# Tuning an antibody Fv against a blue copper domain protein

The target is a blue (type 1) copper domain-containing protein from Bacteroidota.

Target sequence: MNVLRISLAAVSISLLLASCNNSGTTTNTETQAILPKSDTIIISEMKYTPDNITINKGDTLVFINNDIVSHDVTEENKAWTSSELKVGDAWKTVPEKSANYYCSIHVVMKGAFTVK

Starting Fv, numbered sequentially along each chain: VH: EVQLVESGAEVKKPGASVKVSCKASGYTDLYFAYHWVRQAPGQRLEWMGWIILDTGLAKYSQKFQDRVTITRDTSASTAYMELSSLRSEDTAIYYCARSFEIESGRGLKPSRYIMGYWGQGTLVTVSS VL: QSALTQPASVSGSPGQSITISCTGTSSDVKDLDEVSWFQQHPGKAPKLMLYDVSKRPSGVSSRFSGSKSGNTASLTISGLQAEDEADYYCSSSAGEVAMVFGGGTKLTVL

Modelled complex:
């Protein structure tokens, strides 16, 4: 009786190539996507510019406060925040998923990014 | 390693101007703030102003705003401070300092008010 | 006269703890959420020891700690060592754009 049962076991293979002691084993590169593009959003005149942008997964967004008062970049449900960005401050992030965001200091200011 | 290298010492006469440069190397980016801070012999640190290399936005201490101009060259990762109408009391060491990057939320923030890396200082002597 | 006031000097013996205060005297600095501390040895540039009141950059000993209460920020050095002898400056944001330094405190290790 040749009834073969096949159990599919997913085996994750971790490649660990750690023998160079002079360089040391640094953080793995998968935790920081290599950032092929960077897009800049300027905060000025109580606006994010652009206030809607589409980026690829792994791209970097840089927010720069070029306004005359403090702002922030806060996810619409407060899942994350840049915290306060004083005049001239910047915040860079590598988004993993699309978000709507606003300034928690000036709640009428809104923006969005889409991650393809 | 981040390094800030300032231009060499200067000797000036009263009424002249001086321009000090601050070139960044290592991990650097254009969105950092570069501060200028001076220290007269035996005196406290005095903040003079800052510039954002990327945007060119500069802000100045009220004490210095009439005589100081801070500029940059983005292609050389270099900030400049020019102080005009020099007096003997302007004799000091002039430091540049770059903002410090901290983790904030799901990102990094070069916090303008944190002077994380410093140049070696430039001695400017104003004498007749 | 700075918007941040520090004592001119403090002293301590090896192994003791000492505290250096930094008091905000104007409305621009009274919250003290963005205080940094710098150590400066003679002939050297300042070195960042603490930021955001109590956070240590990588490579700074845990003997250095910071706190605030009301309009006063404090730097505490525990287990005092001879190499801690230096000048110490606090700094703060002031309003939306400016920065200020305290007058500095000379620490002598006896």
């Amino acid at each position: 009786m040749n009834v073969l049962r096949i159990s599919l076991a997913a085996v994750s293979i971790s490649l660990l190539l750690a023998s160079c002691n002079n360089s040391g084993t640094t953080t793995n590169t998968e935790t920081q996507a290599i950032l092929p593009k960077s897009d800049t959003i300027i905060i000025s005149e109580m606006k994010y510019t652009p206030d809607n942008i589409t980026i690829n997964k792994g791209d970097t967004l840089v927010f720069i406060n070029n306004d005359i008062v403090s702002h922030d970049v806060t996810e619409e449900n407060k899942a994350w925040t840049s915290s306060e960005l004083k005049v001239g401050d910047a915040w860079k992030t590598v988004p993993e998923k699309s978000a709507n965001y606003y300034c928690s200091i000036h709640v009428v200011m809104k923006g969005a990014f889409t991650v393809k | 390693e981040v390094q800030l290298v300032e231009s060499g010492a200067e000797v000036k006469k009263p009424g002249a101007s001086v321009k000090v440069s601050c070139k960044a190397s290592g991990y650097t980016d254009l969105y950092f703030a570069y501060h200028w801070v001076r220290q007269a012999p035996g005196q406290r640190l005095e903040w003079m102003g800052w510039i954002i290399l990327d945007t060119g936005l500069a802000k100045y201490s009220q004490k210095f705003q009439d005589r100081v101009t801070i500029t940059r060259d983005t292609s050389a990762s270099t900030a400049y401070m020019e102080l005009s109408s020099l007096r003997s009391e302007d004799t000091a060491i002039y430091y540049c300092a770059r903002s410090f990057e901290i983790e904030s939320g799901r990102g990094l923030k070069p916090s303008r008010y944190i002077m994380g890396y410093w140049g070696q200082g430039t001695l400017v002597t104003v004498s007749s | 006269q700075s918007a941040l006031t520090q004592p001119a000097s403090v002293s301590g013996s090896p192994g003791q703890s000492i505290t250096i205060s930094c008091t905000g005297t104007s409305s621009d600095v009274k919250d003290l959420d963005e205080v940094s501390w710098f150590q400066q040895h003679p002939g050297k540039a300042p070195k960042l020891m603490l930021y955001d009141v109590s956070k240590r950059p990588s490579g700074v000993s845990s003997r250095f700690s910071g706190s605030k209460s009301g309009n006063t920020a404090s730097l505490t050095i525990s287990g005092l060592q001879a190499e801690d002898e230096a000048d110490y400056y606090c700094s703060s944001s002031a309003g939306e754009v400016a920065m200020v330094f305290g007058g500095g405190t000379k620490l002598t290790v006896l």

All structures and binding outcomes here come from computation, and none has been measured.

## 1. Light-chain K to G at position 30

Problem: Light-chain K30, in CDR-L1, has no lasting contact with the target. Is a change to G positive, negative or null for affinity?

Solution: Null, the prediction suggests, so the starting design remains the current lead. Glycine makes no lasting contact either, and this position probably contributes little to the interface.

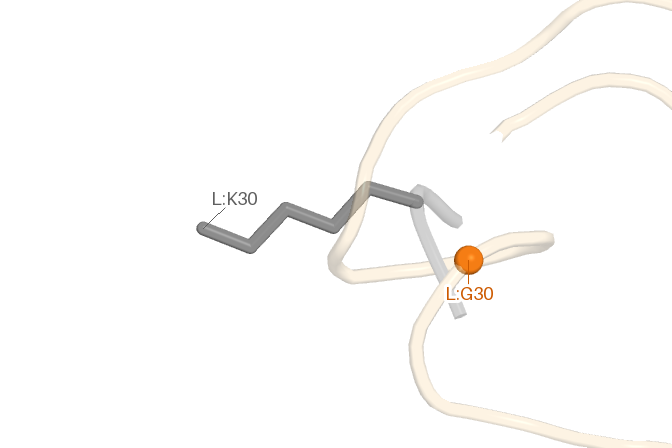
Light-chain K to G at position 30, old side chain (gray) overlaid on the new pose (new residue orange), with no target residue (blue elsewhere) near enough to draw. The close-ups each come from a single predicted structure, whose polar contacts are dashed; some don't hold up in repeat predictions, and the text doesn't count them.

## 2. Heavy-chain Y to G at position 31

Problem: Heavy-chain Y31, in CDR-H1, rests against target V62, A90 and K92 and hydrogen-bonds to that lysine. Would you keep a G here or drop it?

Solution: Keep it; predicted binding improves, and this candidate becomes the current lead. Glycine only grazes target V62, I64 and A90, but the pose shifts. Heavy-chain L30 now meets target V62 and bonds through its backbone to K92, while heavy-chain T55 hydrogen-bonds to target N66. Removing the ring may allow a better overall fit, outweighing losses that include the salt bridge from heavy-chain R112 to target D89.

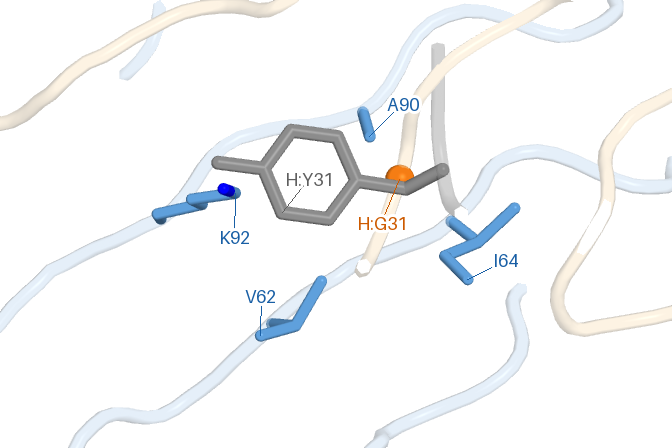
Heavy-chain Y to G at position 31, with target V62, I64, A90 and K92.

## 3. Heavy-chain G to L at position 107

Problem: Heavy-chain G107, in CDR-H3, brushes target W91, K92 and T93. Is binding enhanced by a change to L?

Solution: No, it is diminished in the model. Leucine leans on target W91, but the pose moves and heavy-chain S104 loses its hydrogen bonds to target S82 and W91. The added nonpolar contact apparently cannot repay that loss.

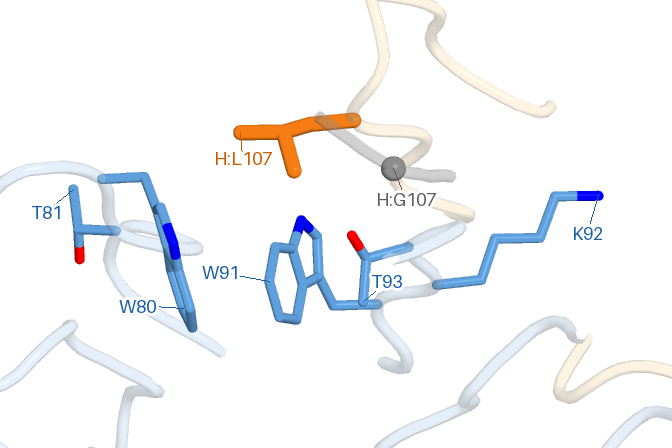
Heavy-chain G to L at position 107, with target W80, T81, W91, K92 and T93.

## 4. Heavy-chain F to E at position 32

Problem: Heavy-chain F32, in CDR-H1, only just reaches target K92. Is a change to E bad news for binding?

Solution: Yes, predicted binding suffers. Despite its negative charge, glutamate forms no stable contact with the lysine or any other target residue. In the shifted pose, target K92 gains a salt bridge with heavy-chain D29 but loses its bond to the heavy-chain L30 backbone. The phenyl ring may have been supporting the loop's shape.

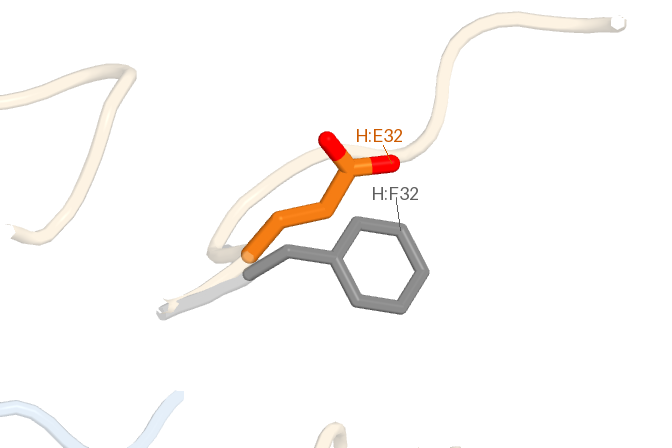
Heavy-chain F to E at position 32, old binder overlaid on the new pose, with no target residue in range.

## 5. Heavy-chain G to N at position 107

Problem: Heavy-chain G107 still lies lightly against target W91, K92 and T93. How would you rate a change to N: positive, negative or null?

Solution: Null, by the prediction, and glycine stays. Asparagine contacts target W91 and T93 and hydrogen-bonds to T93. As the pose shifts, heavy-chain R106 leaves target W80 and gains a salt bridge with target E96, while heavy-chain S104 again loses its bonds. The new polar contacts plausibly cover a cost that leucine could not.

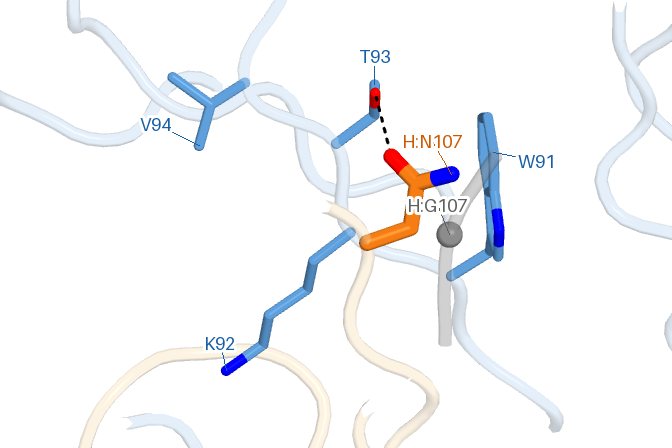
Heavy-chain G to N at position 107, with target W91, K92, T93 and V94.

## 6. Heavy-chain P to H at position 110

Problem: Heavy-chain P110, in CDR-H3, sits against target A90 and K92. Would you keep or drop a candidate with H here?

Solution: Keep it; predicted binding improves greatly, making this the current lead. Histidine retains both contacts and adds a backbone-to-backbone hydrogen bond with target A90. The pose adjusts, pairing heavy-chain D29 with target K92 and heavy-chain S104 with target S83, though heavy-chain L30 loses its backbone bond. Proline has no backbone NH to donate, so replacing it probably lets the loop pair more fully with the target strand.

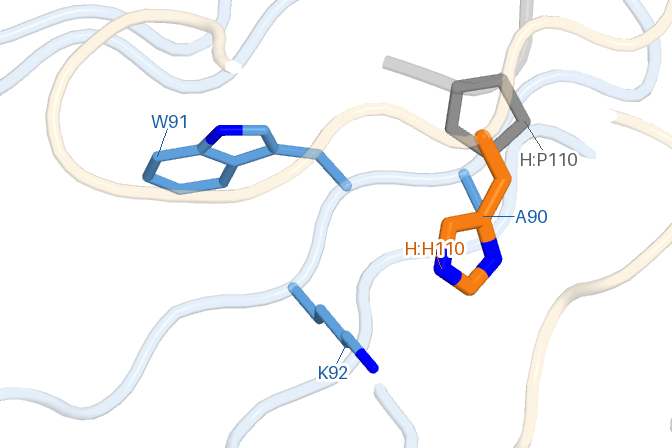
Heavy-chain P to H at position 110, with target A90, W91 and K92.

## 7. Heavy-chain Y to L at position 27

Problem: Heavy-chain Y27, in CDR-H1, hydrogen-bonds to target K92. Does a change to L enhance binding?

Solution: No, modelled binding is essentially unaltered, and tyrosine stays. Leucine has no persistent target contact. The lost bond seems dispensable, perhaps because target K92 has other partners, including heavy-chain D29 and E101.

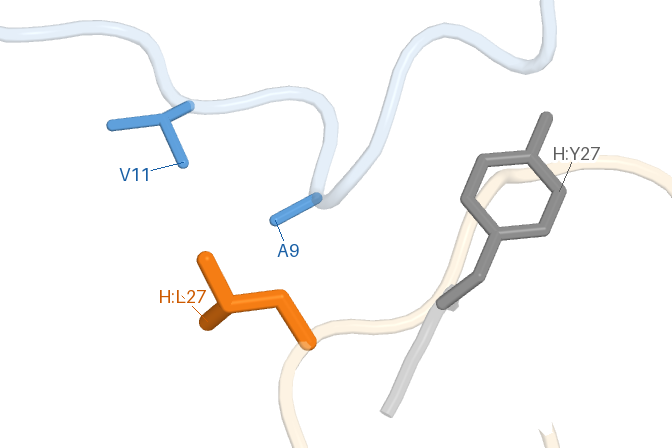
Heavy-chain Y to L at position 27, old binder overlaid on the new pose, with target A9 and V11.

## 8. Heavy-chain R to L at position 112

Problem: Heavy-chain R112, in CDR-H3, hydrogen-bonds to the target V87 backbone, lies against G88 and bonds through its own backbone to D89. Does a change to L spell trouble?

Solution: Yes, predicted binding suffers badly. Leucine keeps the contacts with target G88 and D89, but its side chain cannot donate the bond to V87. The pose shifts, taking heavy-chain W50 off target V87 and G88 and heavy-chain L30 off target V62. Arginine likely acts as an anchor that holds other loops in position.

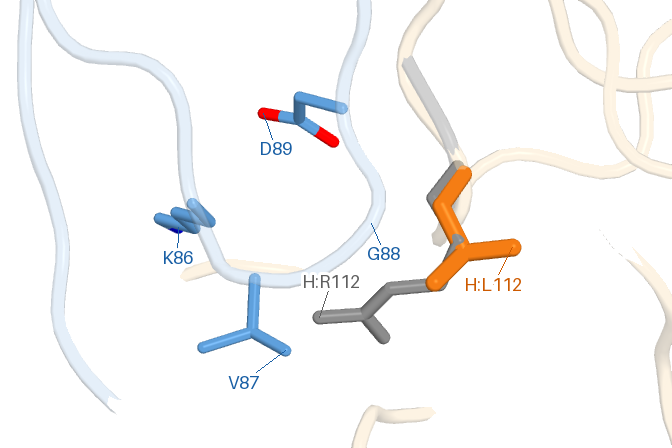
Heavy-chain R to L at position 112, with target K86, V87, G88 and D89.

## 9. Heavy-chain H to S at position 110

Problem: Heavy-chain H110 touches target A90 and K92 and shares a backbone hydrogen bond with A90. Is a change to S positive, negative or null?

Solution: Positive, the model predicts, and this candidate becomes the current lead. Serine keeps only the backbone bond, supporting the idea that the backbone matters more here than the histidine ring. Heavy-chain Y27 and L108 also give up contacts with target K92, so the contacts alone do not explain why serine does better.

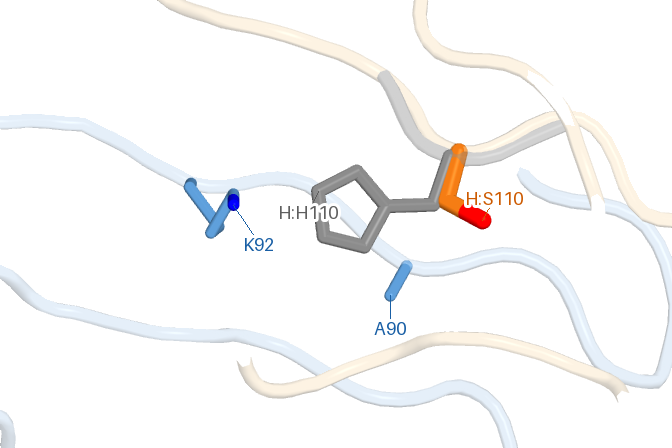
Heavy-chain H to S at position 110, with target A90 and K92.

## 10. Heavy-chain S to I at position 111

Problem: Heavy-chain S111, in CDR-H3, makes glancing contact with target D89. Would you keep an I here or drop it?

Solution: Drop it; computed binding falls sharply. Isoleucine presses on target A90 and forms a backbone bond with it, a role that belongs to heavy-chain S110 in the current lead. The pose shifts, and despite some new contacts, heavy-chain T55 leaves target I64 and heavy-chain S104 loses its bonds to target S82 and S83. The bulky, branched side chain may push the loop out of register.

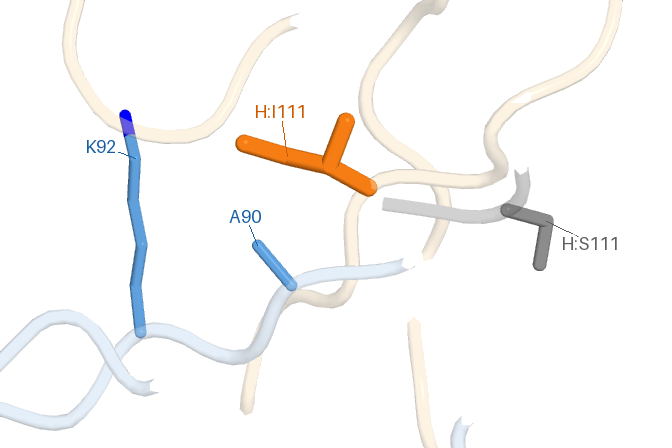
Heavy-chain S to I at position 111, old binder overlaid on the new pose, with target A90 and K92.

## 11. Light-chain S to I at position 93

Problem: Light-chain S93, in CDR-L3, does not consistently touch the target. Is binding enhanced by a change to I?

Solution: No, it is predicted to stay about level, so serine remains. Isoleucine reaches target K86, as does heavy-chain Y113. These contacts may add little around a lysine already paired with light-chain E34.

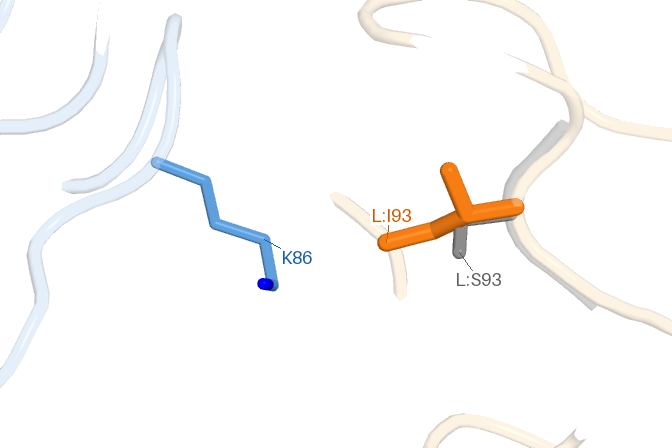
Light-chain S to I at position 93, with target K86.

## 12. Light-chain E to D at position 96

Problem: Light-chain E96, in CDR-L3, skims target I68 and V87. Is shortening it to D bad news?

Solution: No, the predicted news is neutral, and glutamate stays. Aspartate keeps the charge and a faint contact with target V87. Neither acid appears to gain much from these nonpolar neighbours.

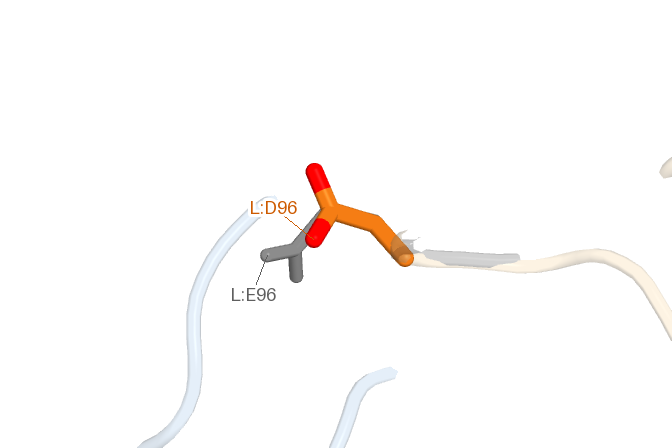
Light-chain E to D at position 96, old binder overlaid on the new pose, with no target residue in range.

## 13. Heavy-chain F to L at position 32

Problem: Heavy-chain F32 has only marginal contact with target K92. Would you rate a change to L as positive, negative or null?

Solution: Negative, according to the model. Leucine has no lasting target contact, and the contacts offer no clear cause. Since both a charged and a nonpolar replacement fall short, the aromatic ring itself may help shape CDR-H1.

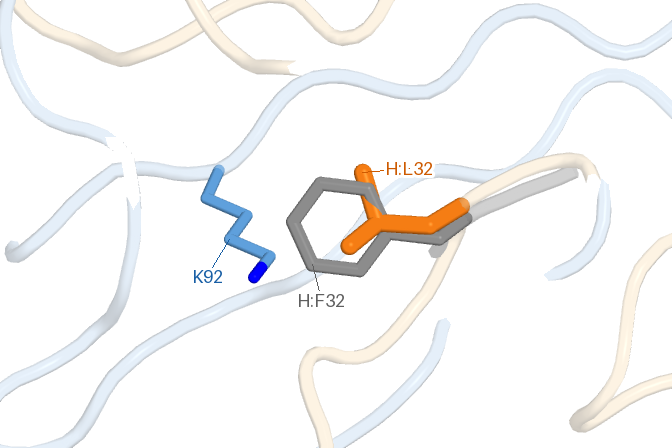
Heavy-chain F to L at position 32, with target K92.

## 14. Heavy-chain L to V at position 30

Problem: Heavy-chain L30, in CDR-H1, nestles against target V62. Would you keep or drop a change to V?

Solution: Either way; predicted binding hardly shifts, and the current lead retains leucine. Valine holds the contact with target V62 and adds a backbone hydrogen bond to K92. Both aliphatic side chains seem adequate for this nonpolar spot.

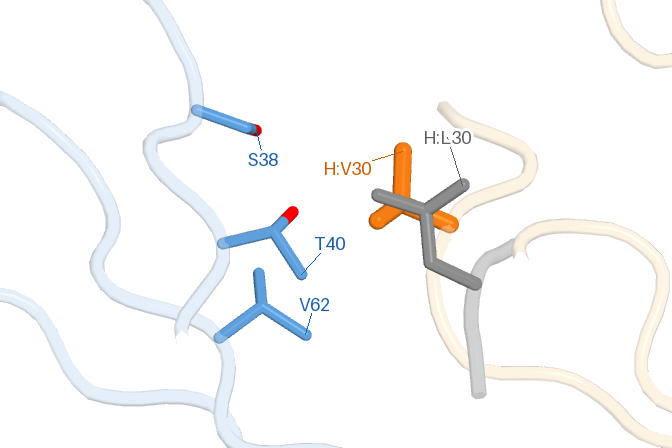
Heavy-chain L to V at position 30, with target S38, T40 and V62.

## 15. Heavy-chain G to Y at position 105

Problem: Heavy-chain G105, in CDR-H3, grazes target T81. Is binding enhanced by a change to Y?

Solution: No, it is predicted to be diminished. Tyrosine settles against target W80, but neighbouring heavy-chain S104 loses its hydrogen bonds to target S83 and W91. Glycine's small size or flexibility probably helps that serine reach its partners.

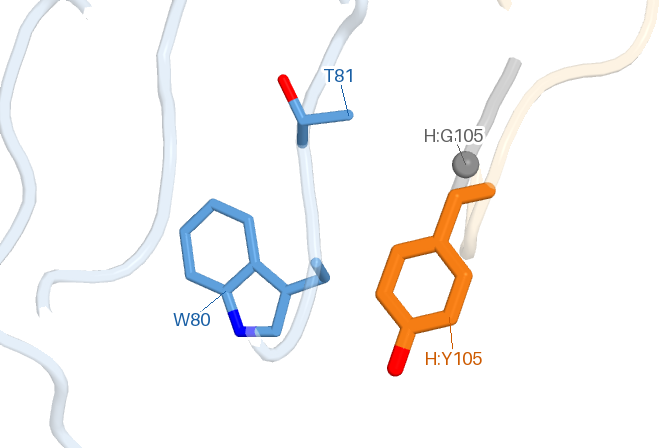
Heavy-chain G to Y at position 105, old binder overlaid on the new pose, with target W80 and T81.

## The final design and what the target wants

Candidate 9 is the best overall, with predicted binding far better than the start and a confidently modelled interface. It carries two heavy-chain changes: Y to G at position 31 and P to S at position 110, reached by way of H.

Final Fv: VH: EVQLVESGAEVKKPGASVKVSCKASGYTDLGFAYHWVRQAPGQRLEWMGWIILDTGLAKYSQKFQDRVTITRDTSASTAYMELSSLRSEDTAIYYCARSFEIESGRGLKSSRYIMGYWGQGTLVTVSS VL: QSALTQPASVSGSPGQSITISCTGTSSDVKDLDEVSWFQQHPGKAPKLMLYDVSKRPSGVSSRFSGSKSGNTASLTISGLQAEDEADYYCSSSAGEVAMVFGGGTKLTVL

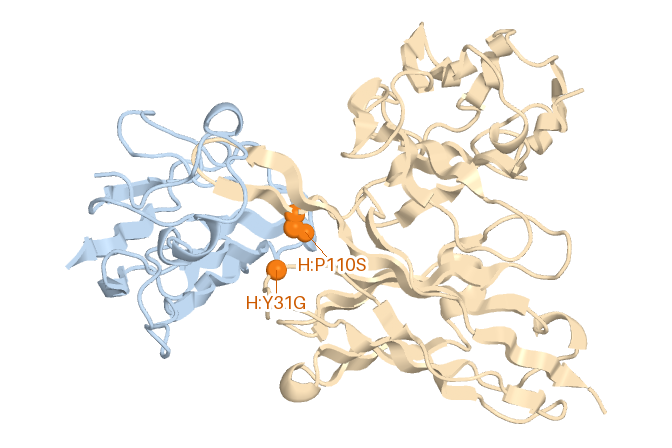
The final complex, with the target pale blue, the binder pale orange and side chains that differ from the start as orange spheres.

The predictions favor a CDR-H3 that pairs with the target strand around D89 to T93, using the backbones of heavy-chain R106, L108, S110 and R112. Among the heavy-chain residues tried, they prefer serine at 110 and 111, arginine at 112 to reach the target V87 backbone, and glycine at 105 beside the hydrogen-bonding S104. Position 107 accepts G or N. In CDR-H1, they favor glycine at 31, phenylalanine at 32 and either L or V at 30.

Around this core, the model places heavy-chain W50, I52 and T55 and light-chain V97 over target I64, N66, V87 and G88. Acids meet the lysines: heavy-chain D29 and E101 at target K92, and light-chain E34 at target K86. No candidate tests these binder positions directly.

In the heavy chain, the predictions argue against proline at 110, against losing R112 or the F32 ring, and against large hydrophobic side chains at 105, 107 or 111, where added contact comes at the expense of hydrogen bonds from S104.